# Side-chain changes in a nanobody directed at a cupin domain-containing protein

A protein surface that mixes acidic, basic and nonpolar groups poses a chemical problem: a binder must cover the nonpolar parts while compensating each polar group for the water it displaces. The site considered here, on a cupin domain-containing protein from Burkholderiaceae, was such a surface, formed mostly by strands and loops. All structures and binding outcomes were computed, and none was tested experimentally.

Target sequence: MKKQPEKKDKSAKEEKSAKKEKSPKKGQSTKSSPSKIQSALPYVVNVDNVREIERLNGEHWGSAWKPLTPALDSIPGRLGANLTRLPPGRTACPFHAHAREDEVFFVLSGRGVLRYGNALQEIRAGDCISCPAGMGVAHQLANPFDEDLLFFAVGLNDPHEVCTYPDTGKVMIRSLNKVARLAETPYLDGEPDTPRVLELARSIAGVSVGKSKGKNKKRKR

Starting nanobody (VHH) sequence: EVQLVESGGGLVQPGGSLRLSCAASGFTLENNIIGWFRQAPGQEREFVAWILFETGVTYYSDSAKGRFTISRDNAKNTVYLQMNSLKPEDTGVYFCAKKYAGRNPGGLFDSWGQGTQVTVSS

Folding the sequences together gives this model.
């Protein structure tokens, strides 16, 4: 068995074909009941009709959520929204900062704690939390109380997101589907004095490397 | 346990067709996005197509549009990639992967199959 678990994010970014139509729509649109095929993409979603997805780890990690915006999932980079339930004693994500994805949280019920940059505060129903991307300010919601914290979570779904996790020094690079720690090096560290392309060019007849004026003979190499 | 198993790869001539299958066991594909990715030797893994299993909504890379079709069979808990008009550039190992629908924590594909080889030889 292999263990390929590298969560490779989608790198397909269509910067040009937005107008192109997908020809075989008929196959998809005809799967629903005969009189309802025009509603195959649910752009109205009631939370009572959405199955909750639950991912919990140990005693203090994880949450449950209901995806609310399937109509927006067909194109990368669009908004997505969940109804999220954070049970007592838990946090859903590590303390993190997004490079590209703005996020908004709106608390519907219960109480929680927001860690935002260097600040820590309680949050409650009616609070709207704005987490701008690209500012280097990490955030994390947690529920240290004894009832569920329920909130809308809205944000972008950028396939090229880079997310940093200050508590552990990790970086997530979504397009590579990787989470890792970076080892910083100078730009040319490990590169040879003679670049490989110039070494390879010597196999072309008549080419020599490093000669400008006074260059060599016309001999092909 | 959660497993994704690809099948249907093989050797074809340019212009030919193949149908890849990705069968899931240990979980139902409802509430998941299932994607196909491919990797040519010496290249990074690249996105080909995905499908939101519950609704049938699909998305294709530019290189796949018009030639490939992703589909699902709910009863068999399986996703398919029909590949037509194959080109040598389509050669590589094809992987299926899944992630939870919605804005899941991290946004990563968290389960991957072992891959199936597709070779389009001129």
């Amino acid at each position: 068995m292999k263990k390929q678990p590298e969560k490779k994010d989608k790198s397909a970014k269509e910067e040009k074909s937005a107008k192109k139509e997908k020809s075989p729509k008929k196959g998809q649109s005809t799967k629903s009941s005969p009189s309802k095929i025009q509603s195959a993409l649910p752009y109205v979603v009631n939370v009572d009709n959405v199955r909750e997805i639950e991912r919990l780890n140990g005693e203090h990690w994880g949450s449950a959520w209901k995806p609310l915006t399937p109509a927006l999932d067909s194109i990368p980079g669009r908004l997505g929204a969940n109804l999220t339930r954070l049970p007592p004693g838990r946090t859903a994500c590590p303390f993190h900062a997004h490079a590209r994805e703005d996020e908004v949280f709106f608390v519907l019920s219960g109480r929680g704690v927001l860690r935002y940059g260097n600040a820590l505060q309680e949050i409650r129903a009616g609070d709207c939390i704005s987490c701008p991307a690209g500012m280097g300010v990490a955030h994390q919601l947690a529920n240290p109380f004894d009832e569920d914290l329920l909130f809308f979570a809205v944000g972008l779904n950028d396939p090229h997101e880079v997310c940093t996790y200050p508590d552990t020094g990790k970086v997530m690079i979504r397009s590579l589907n990787k989470v890792a720690r970076l080892a910083e090096t100078p730009y040319l560290d490990g590169e040879p004095d003679t670049p490989r392309v110039l070494e390879l060019a010597r196999s072309i007849a008549g080419v020599s490397v490093g000669k400008s004026k006074g260059k060599n003979k016309k001999r092909k190499r | 346990e959660v497993q994704l198993v690809e099948s249907g790869g093989g050797l074809v001539q340019p212009g030919g067709s193949l149908r890849l299958s990705c069968a899931a066991s240990g979980f139902t594909l409802e509430n998941n996005i299932i994607g196909w990715f491919r990797q040519a030797p010496g290249q990074e893994r690249e996105f080909v197509a995905w499908i939101l299993f519950e609704t049938g909504v699909t998305y294709y890379s530019d290189s796949a549009k018009g030639r490939f079709t992703i589909s699902r069979d709910n009863a068999k808990n399986t996703v398919y990639l029909q590949m037509n008009s194959l080109k040598p550039e389509d050669t590589g190992v094809y992987f299926c992967a899944k992630k939870y629908a919605g804005r899941n924590p991290g946004g990563l594909f968290d389960s991957w199959g072992q891959g199936t080889q597709v070779t389009v030889s001129s």

Residues were numbered sequentially along each chain, without an antibody numbering scheme. Every change was made in the binder, and each design was built on and compared with the current lead, initially the starting nanobody.

## p.Arg103Asn

Binder Arg103, in the third complementarity-determining region (CDR3), formed salt bridges with target Glu101 and Glu103. It also lay against target Gly80 and Gly155 and hydrogen-bonded to Asn82 and the backbone of Gly155 and Leu156. With asparagine in its place, the predicted interaction suffered. The nanobody adopted a different pose, in which Asn103 met target Cys93 and His96 and hydrogen-bonded to Tyr165. Asparagine was probably too short to reach the original partners.

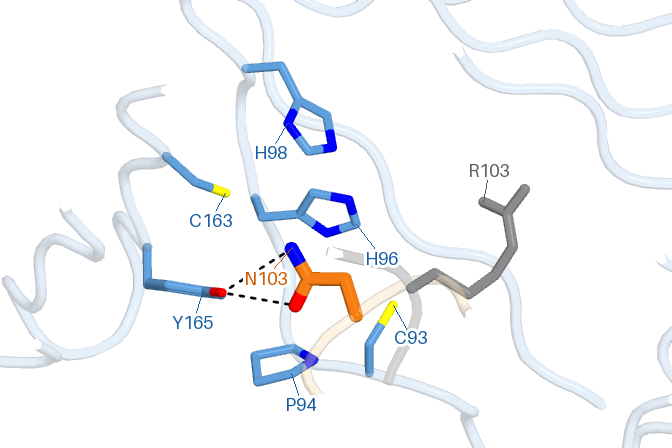
Close-up of p.Arg103Asn near target Cys93, His96 and Tyr165, with the old binder laid onto the new pose (old side chain gray, new side chain orange, target residues blue). Dashes in these pictures mark polar contacts in a single prediction; the discussion ignores those that don't recur across predictions.

## p.Tyr100Gln

Tyr100 of CDR3 rested on target strand residues Ile53, Arg55 and Trp65. Changing it to glutamine sharply reduced predicted binding. No reliable pose emerged, possibly because glutamine gave up the ring's packing without supplying a strong interaction in exchange.

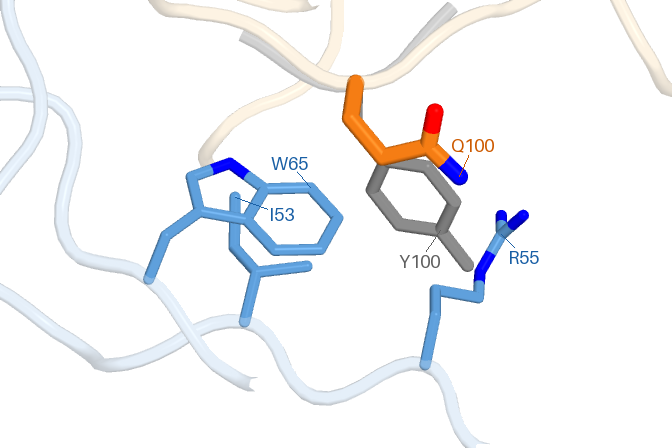
The p.Tyr100Gln change beside target Ile53, Arg55 and Trp65.

## p.Arg103Leu

Leucine replaced the binder arginine that paired with target Glu101 and Glu103. Computed binding moved far downward relative to the current lead. The nanobody could not be placed with confidence, and a likely reason was that leucine offered the two carboxylates neither a charge nor a side-chain hydrogen bond.

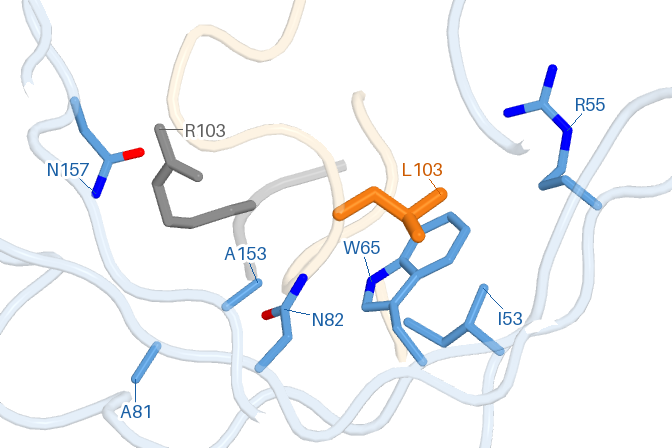
The p.Arg103Leu variant laid onto the earlier pose, with target Trp65, Ala81, Asn82 and Asn157.

## p.Gly102His

Gly102 of CDR3 only grazed target Pro67 and Asn82. Histidine at this position yielded a much looser predicted binder, with no dependable pose. The slight original contacts did not explain so large a loss, although the loop may have lacked room for a ring or needed glycine's backbone freedom.

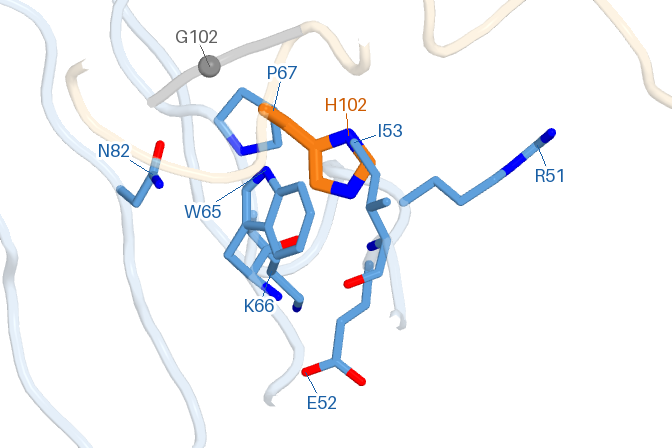
The p.Gly102His variant superimposed on the earlier pose, with target Trp65, Pro67 and Asn82.

## p.Asn31Asp

Asn31 of CDR1, which lay against target Ile53, was exchanged for the similarly shaped but acidic aspartate. Predicted binding improved, and this design became the current lead. Asp31 kept the Ile53 contact and formed a salt bridge with target Arg51, while the pose shifted and binder Glu30 lost its own bridge to that arginine. Position 31 may have presented a carboxylate to Arg51 more favorably.

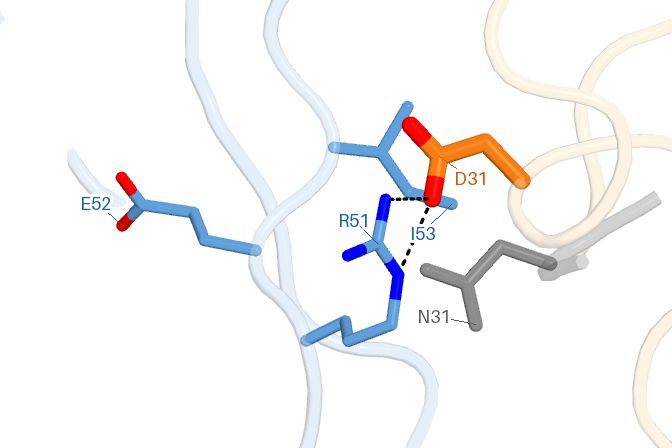
The p.Asn31Asp change with target Arg51, Glu52 and Ile53.

## p.Tyr59Phe, p.Tyr100Lys, p.Arg103Lys and p.Gly107Pro

These changes were made together. In the current lead, CDR2 Tyr59 touched target Pro76, and CDR3 Gly107 brushed target Arg174. Binder Tyr100 covered target Ile53, Arg55 and Trp65, while binder Arg103 engaged the glutamate pair. In the model, the variant seemed to bind far less strongly than the current lead, and its pose was uncertain. Lys100 might have been repelled by target Arg55, and Lys103 might have missed some of arginine's hydrogen bonds, but no single change could be blamed.

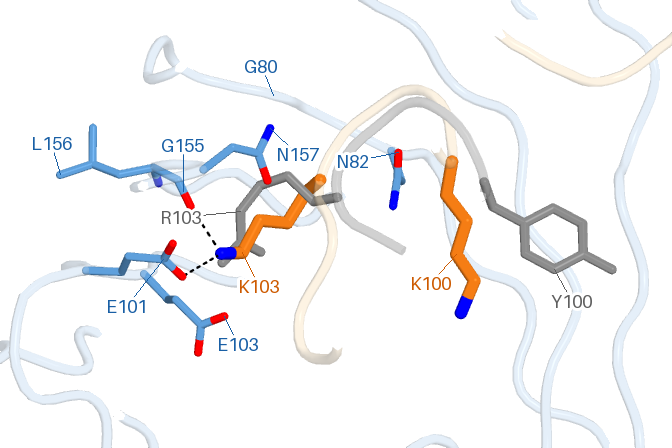
The p.Arg103Lys and p.Tyr100Lys changes with target Asn82, Glu101, Glu103 and Gly155.

## p.Leu52Ser

Leu52 of CDR2 made only marginal contact with target Asp73. The predicted interaction was essentially unaffected by a change to serine, which was not kept. Ser52 had no persistent partner, although binder Glu44 gained a salt bridge with target Lys178 and binder Thr55 met target Leu41. The leucine had apparently contributed little.

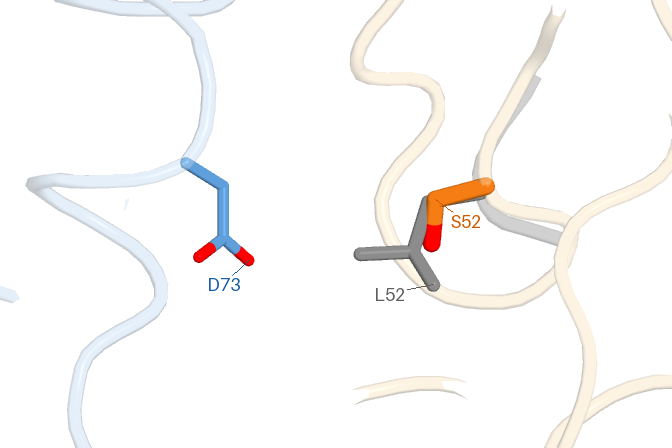
The p.Leu52Ser change beside target Asp73.

## p.Arg103Tyr, p.Asn104Ser, p.Pro105Gln and p.Phe109Trp

This design replaced binder Arg103 at the glutamate pair, binder Asn104 and Pro105 on target Trp65, and binder Phe109, which made a backbone hydrogen bond to target Asn177. Together, the changes did not appreciably alter predicted binding, and the current lead stood.

In a shifted pose, Tyr103 lay along target Gly80, Ala81 and Ala153 to Gly155, kept the backbone bond to Asn82 and hydrogen-bonded to target Glu103. Binder Ser104 skimmed target Asn82, Gln105 stayed on target Trp65, and Trp109 added packing against target Asn177. Elsewhere, binder Trp50 reached target Ser74, and binder Asp110 lost its salt bridge with target Arg55. Tyrosine's length and hydroxyl group may have stood in for arginine, although the accompanying changes could also have compensated.

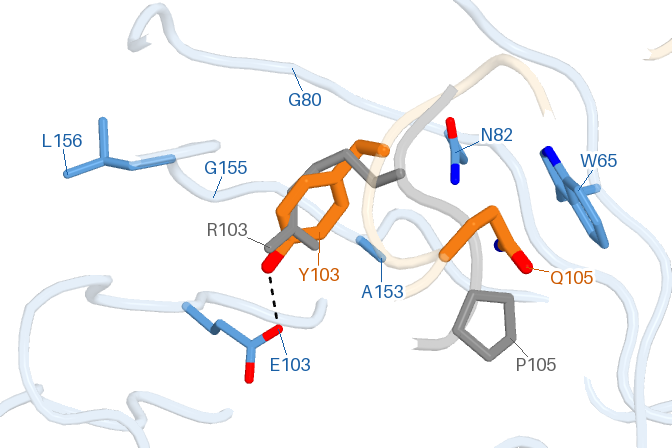
The p.Arg103Tyr and p.Pro105Gln changes with target Trp65, Gly80, Asn82 and Glu103.

## p.Leu52Ile

Binder Leu52, at the edge of contact with target Asp73, was replaced by its isomer isoleucine. Modelled binding moved upward, making this design the current lead. Ile52 packed against Asp73, which suggested that branching nearer the backbone put its bulk where the target loop could meet it.

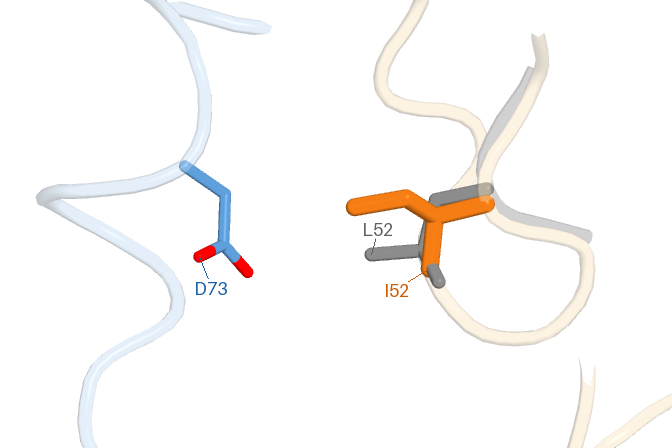
The p.Leu52Ile change beside target Asp73.

## p.Arg103His

Binder Arg103 still bridged target Glu101 and Glu103 and touched Gly80, Gly155 and Asn157. Substituting histidine yielded a binder predicted to be far looser, for which no trustworthy pose was found. Shorter and mostly uncharged at neutral pH, histidine probably could not carry a hydrogen-bond donor as far as the glutamates.

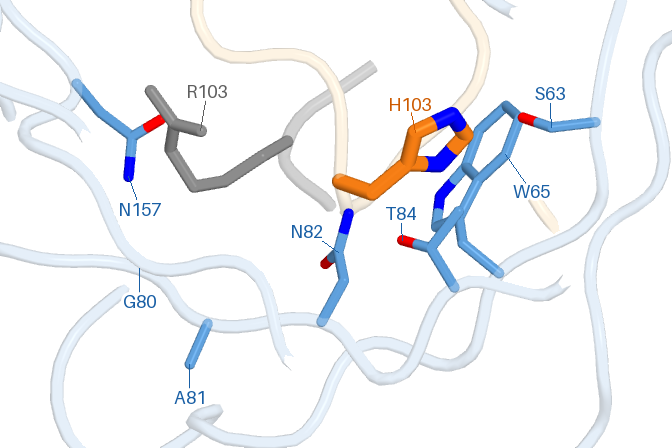
The p.Arg103His variant laid onto the earlier pose, with target Trp65, Gly80, Asn82 and Asn157.

## p.Asp31Asn

Binder Asp31, which paired with target Arg51 and touched Ile53, was returned to asparagine. Predicted binding deteriorated, so aspartate was retained. Asn31 preserved the packing but lacked the salt bridge, supporting the inference that charge was what distinguished the two residues here.

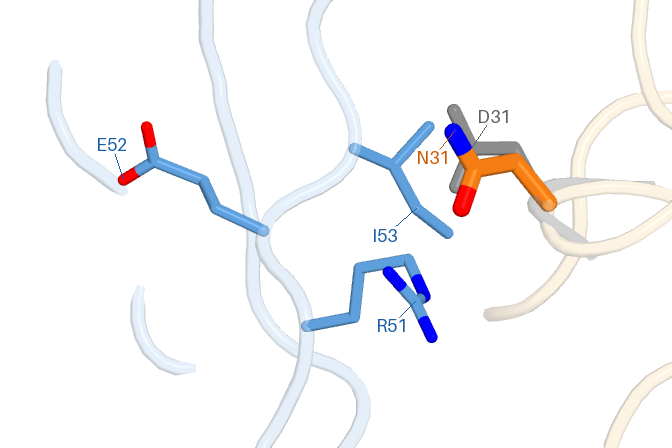
The p.Asp31Asn change with target Arg51, Glu52 and Ile53.

## p.Pro105Leu

Pro105 of CDR3 sat against target Trp65. The leucine variant seemed, by prediction, to bind about as strongly as the current lead and was not carried forward. Leu105 instead touched target Asp73 and made a backbone hydrogen bond to target Asn157, while binder Gly106 gained one to target Arg174. These gains may have merely offset the lost contact and proline's rigidity.

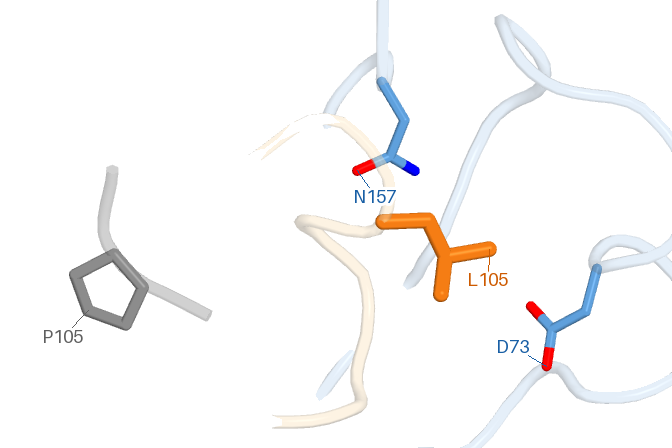
The p.Pro105Leu change near target Asp73 and Asn157, with the old binder laid onto the new pose.

## p.Thr28Gln, p.Val57Ala, p.Tyr100Asp and p.Asn104Gln

Before these changes, CDR1 Thr28 scarcely reached target Arg51, and CDR2 Val57 touched target Leu41 and Asp73. Binder Tyr100 lay on target Ile53, Arg55 and Trp65, the last shared with binder Asn104. The predicted interaction benefited from the combination, which became the current lead.

Asp100 packed against target Arg55 and Trp65 and formed a salt bridge with Arg55. Binder Gln28 had no stable contact, Ala57 retained target Leu41, and Gln104 remained on target Trp65. Binder Glu30 regained its bridge to target Arg51, and binder Trp50 gained packing and a hydrogen bond at target Ser74. Meanwhile, binder Arg103 lost its hydrogen bond to target Gly155, Pro105 left target Trp65, and Asp110 gave up its bridge to target Arg55. The new charge pair at position 100 plausibly made up for the missing ring, but no change was tested alone.

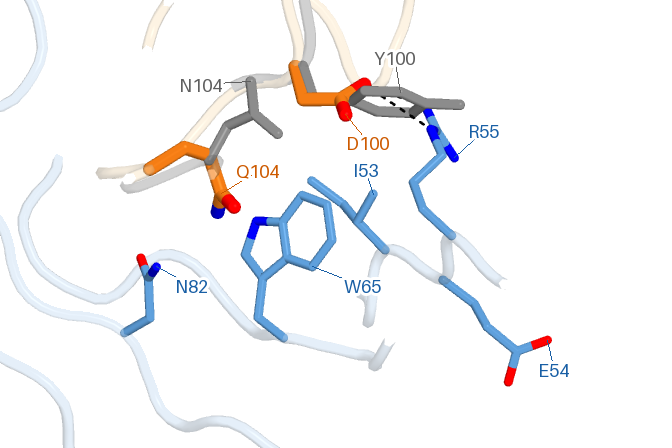
The p.Tyr100Asp and p.Asn104Gln changes with target Ile53, Arg55, Trp65 and Asn82.

## p.Phe109Trp

Phe109 of CDR3 held target Asn177 through a backbone hydrogen bond. Enlarging it to tryptophan did not appreciably alter predicted binding, and phenylalanine was kept. Trp109 preserved the bond and added packing against Asn177, but binder Leu108 lost contact with target Arg174. The backbone probably mattered more here than ring size.

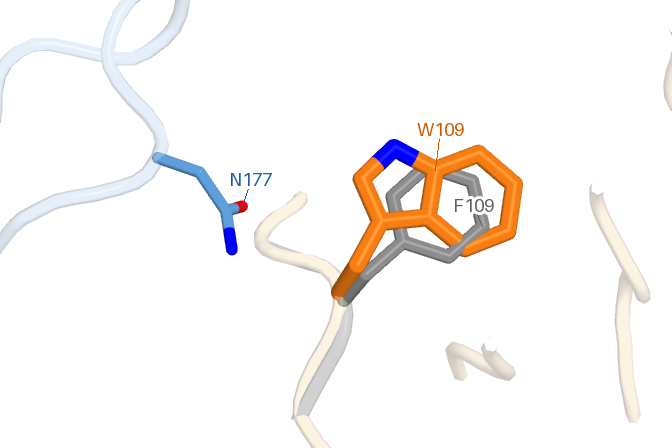
The p.Phe109Trp change beside target Asn177.

## The resulting design and the preferences of the site

The best design carried p.Thr28Gln, p.Asn31Asp, p.Leu52Ile, p.Val57Ala, p.Tyr100Asp and p.Asn104Gln. Its interface was modelled with confidence, and its predicted binding was far better than that of the starting nanobody.

Final sequence: EVQLVESGGGLVQPGGSLRLSCAASGFQLEDNIIGWFRQAPGQEREFVAWIIFETGATYYSDSAKGRFTISRDNAKNTVYLQMNSLKPEDTGVYFCAKKDAGRQPGGLFDSWGQGTQVTVSS

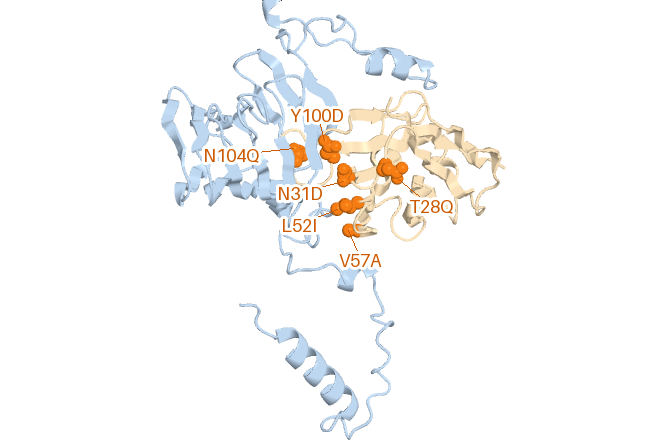
The whole final complex, with the target in pale blue, the binder in pale orange and side chains that differ from the start as orange spheres.

The predictions favored a long hydrogen-bond donor at binder position 103, directed toward the target's glutamate pair. Arginine filled this role, and tyrosine was tolerated in one combined design. They also favored acidic residues opposite the target's arginines: Asp31 facing Arg51 and, on less direct evidence, Asp100 facing Arg55. Isoleucine was preferred at binder position 52, against target Asp73. Around these positions, binder Trp50 and Tyr59 covered target Pro76, Leu108 covered target Met172, and the CDR3 backbone bonded to target Trp65, Arg174 and Asn177. Binder positions 105 and 109 accepted substitutions without predicted gain.

The predictions argued against asparagine, leucine or histidine at binder position 103, histidine in place of Gly102, glutamine at position 100, and removal of the negative charge at position 31. Lysine at positions 100 and 103 was also suspect, although it was examined only alongside other changes.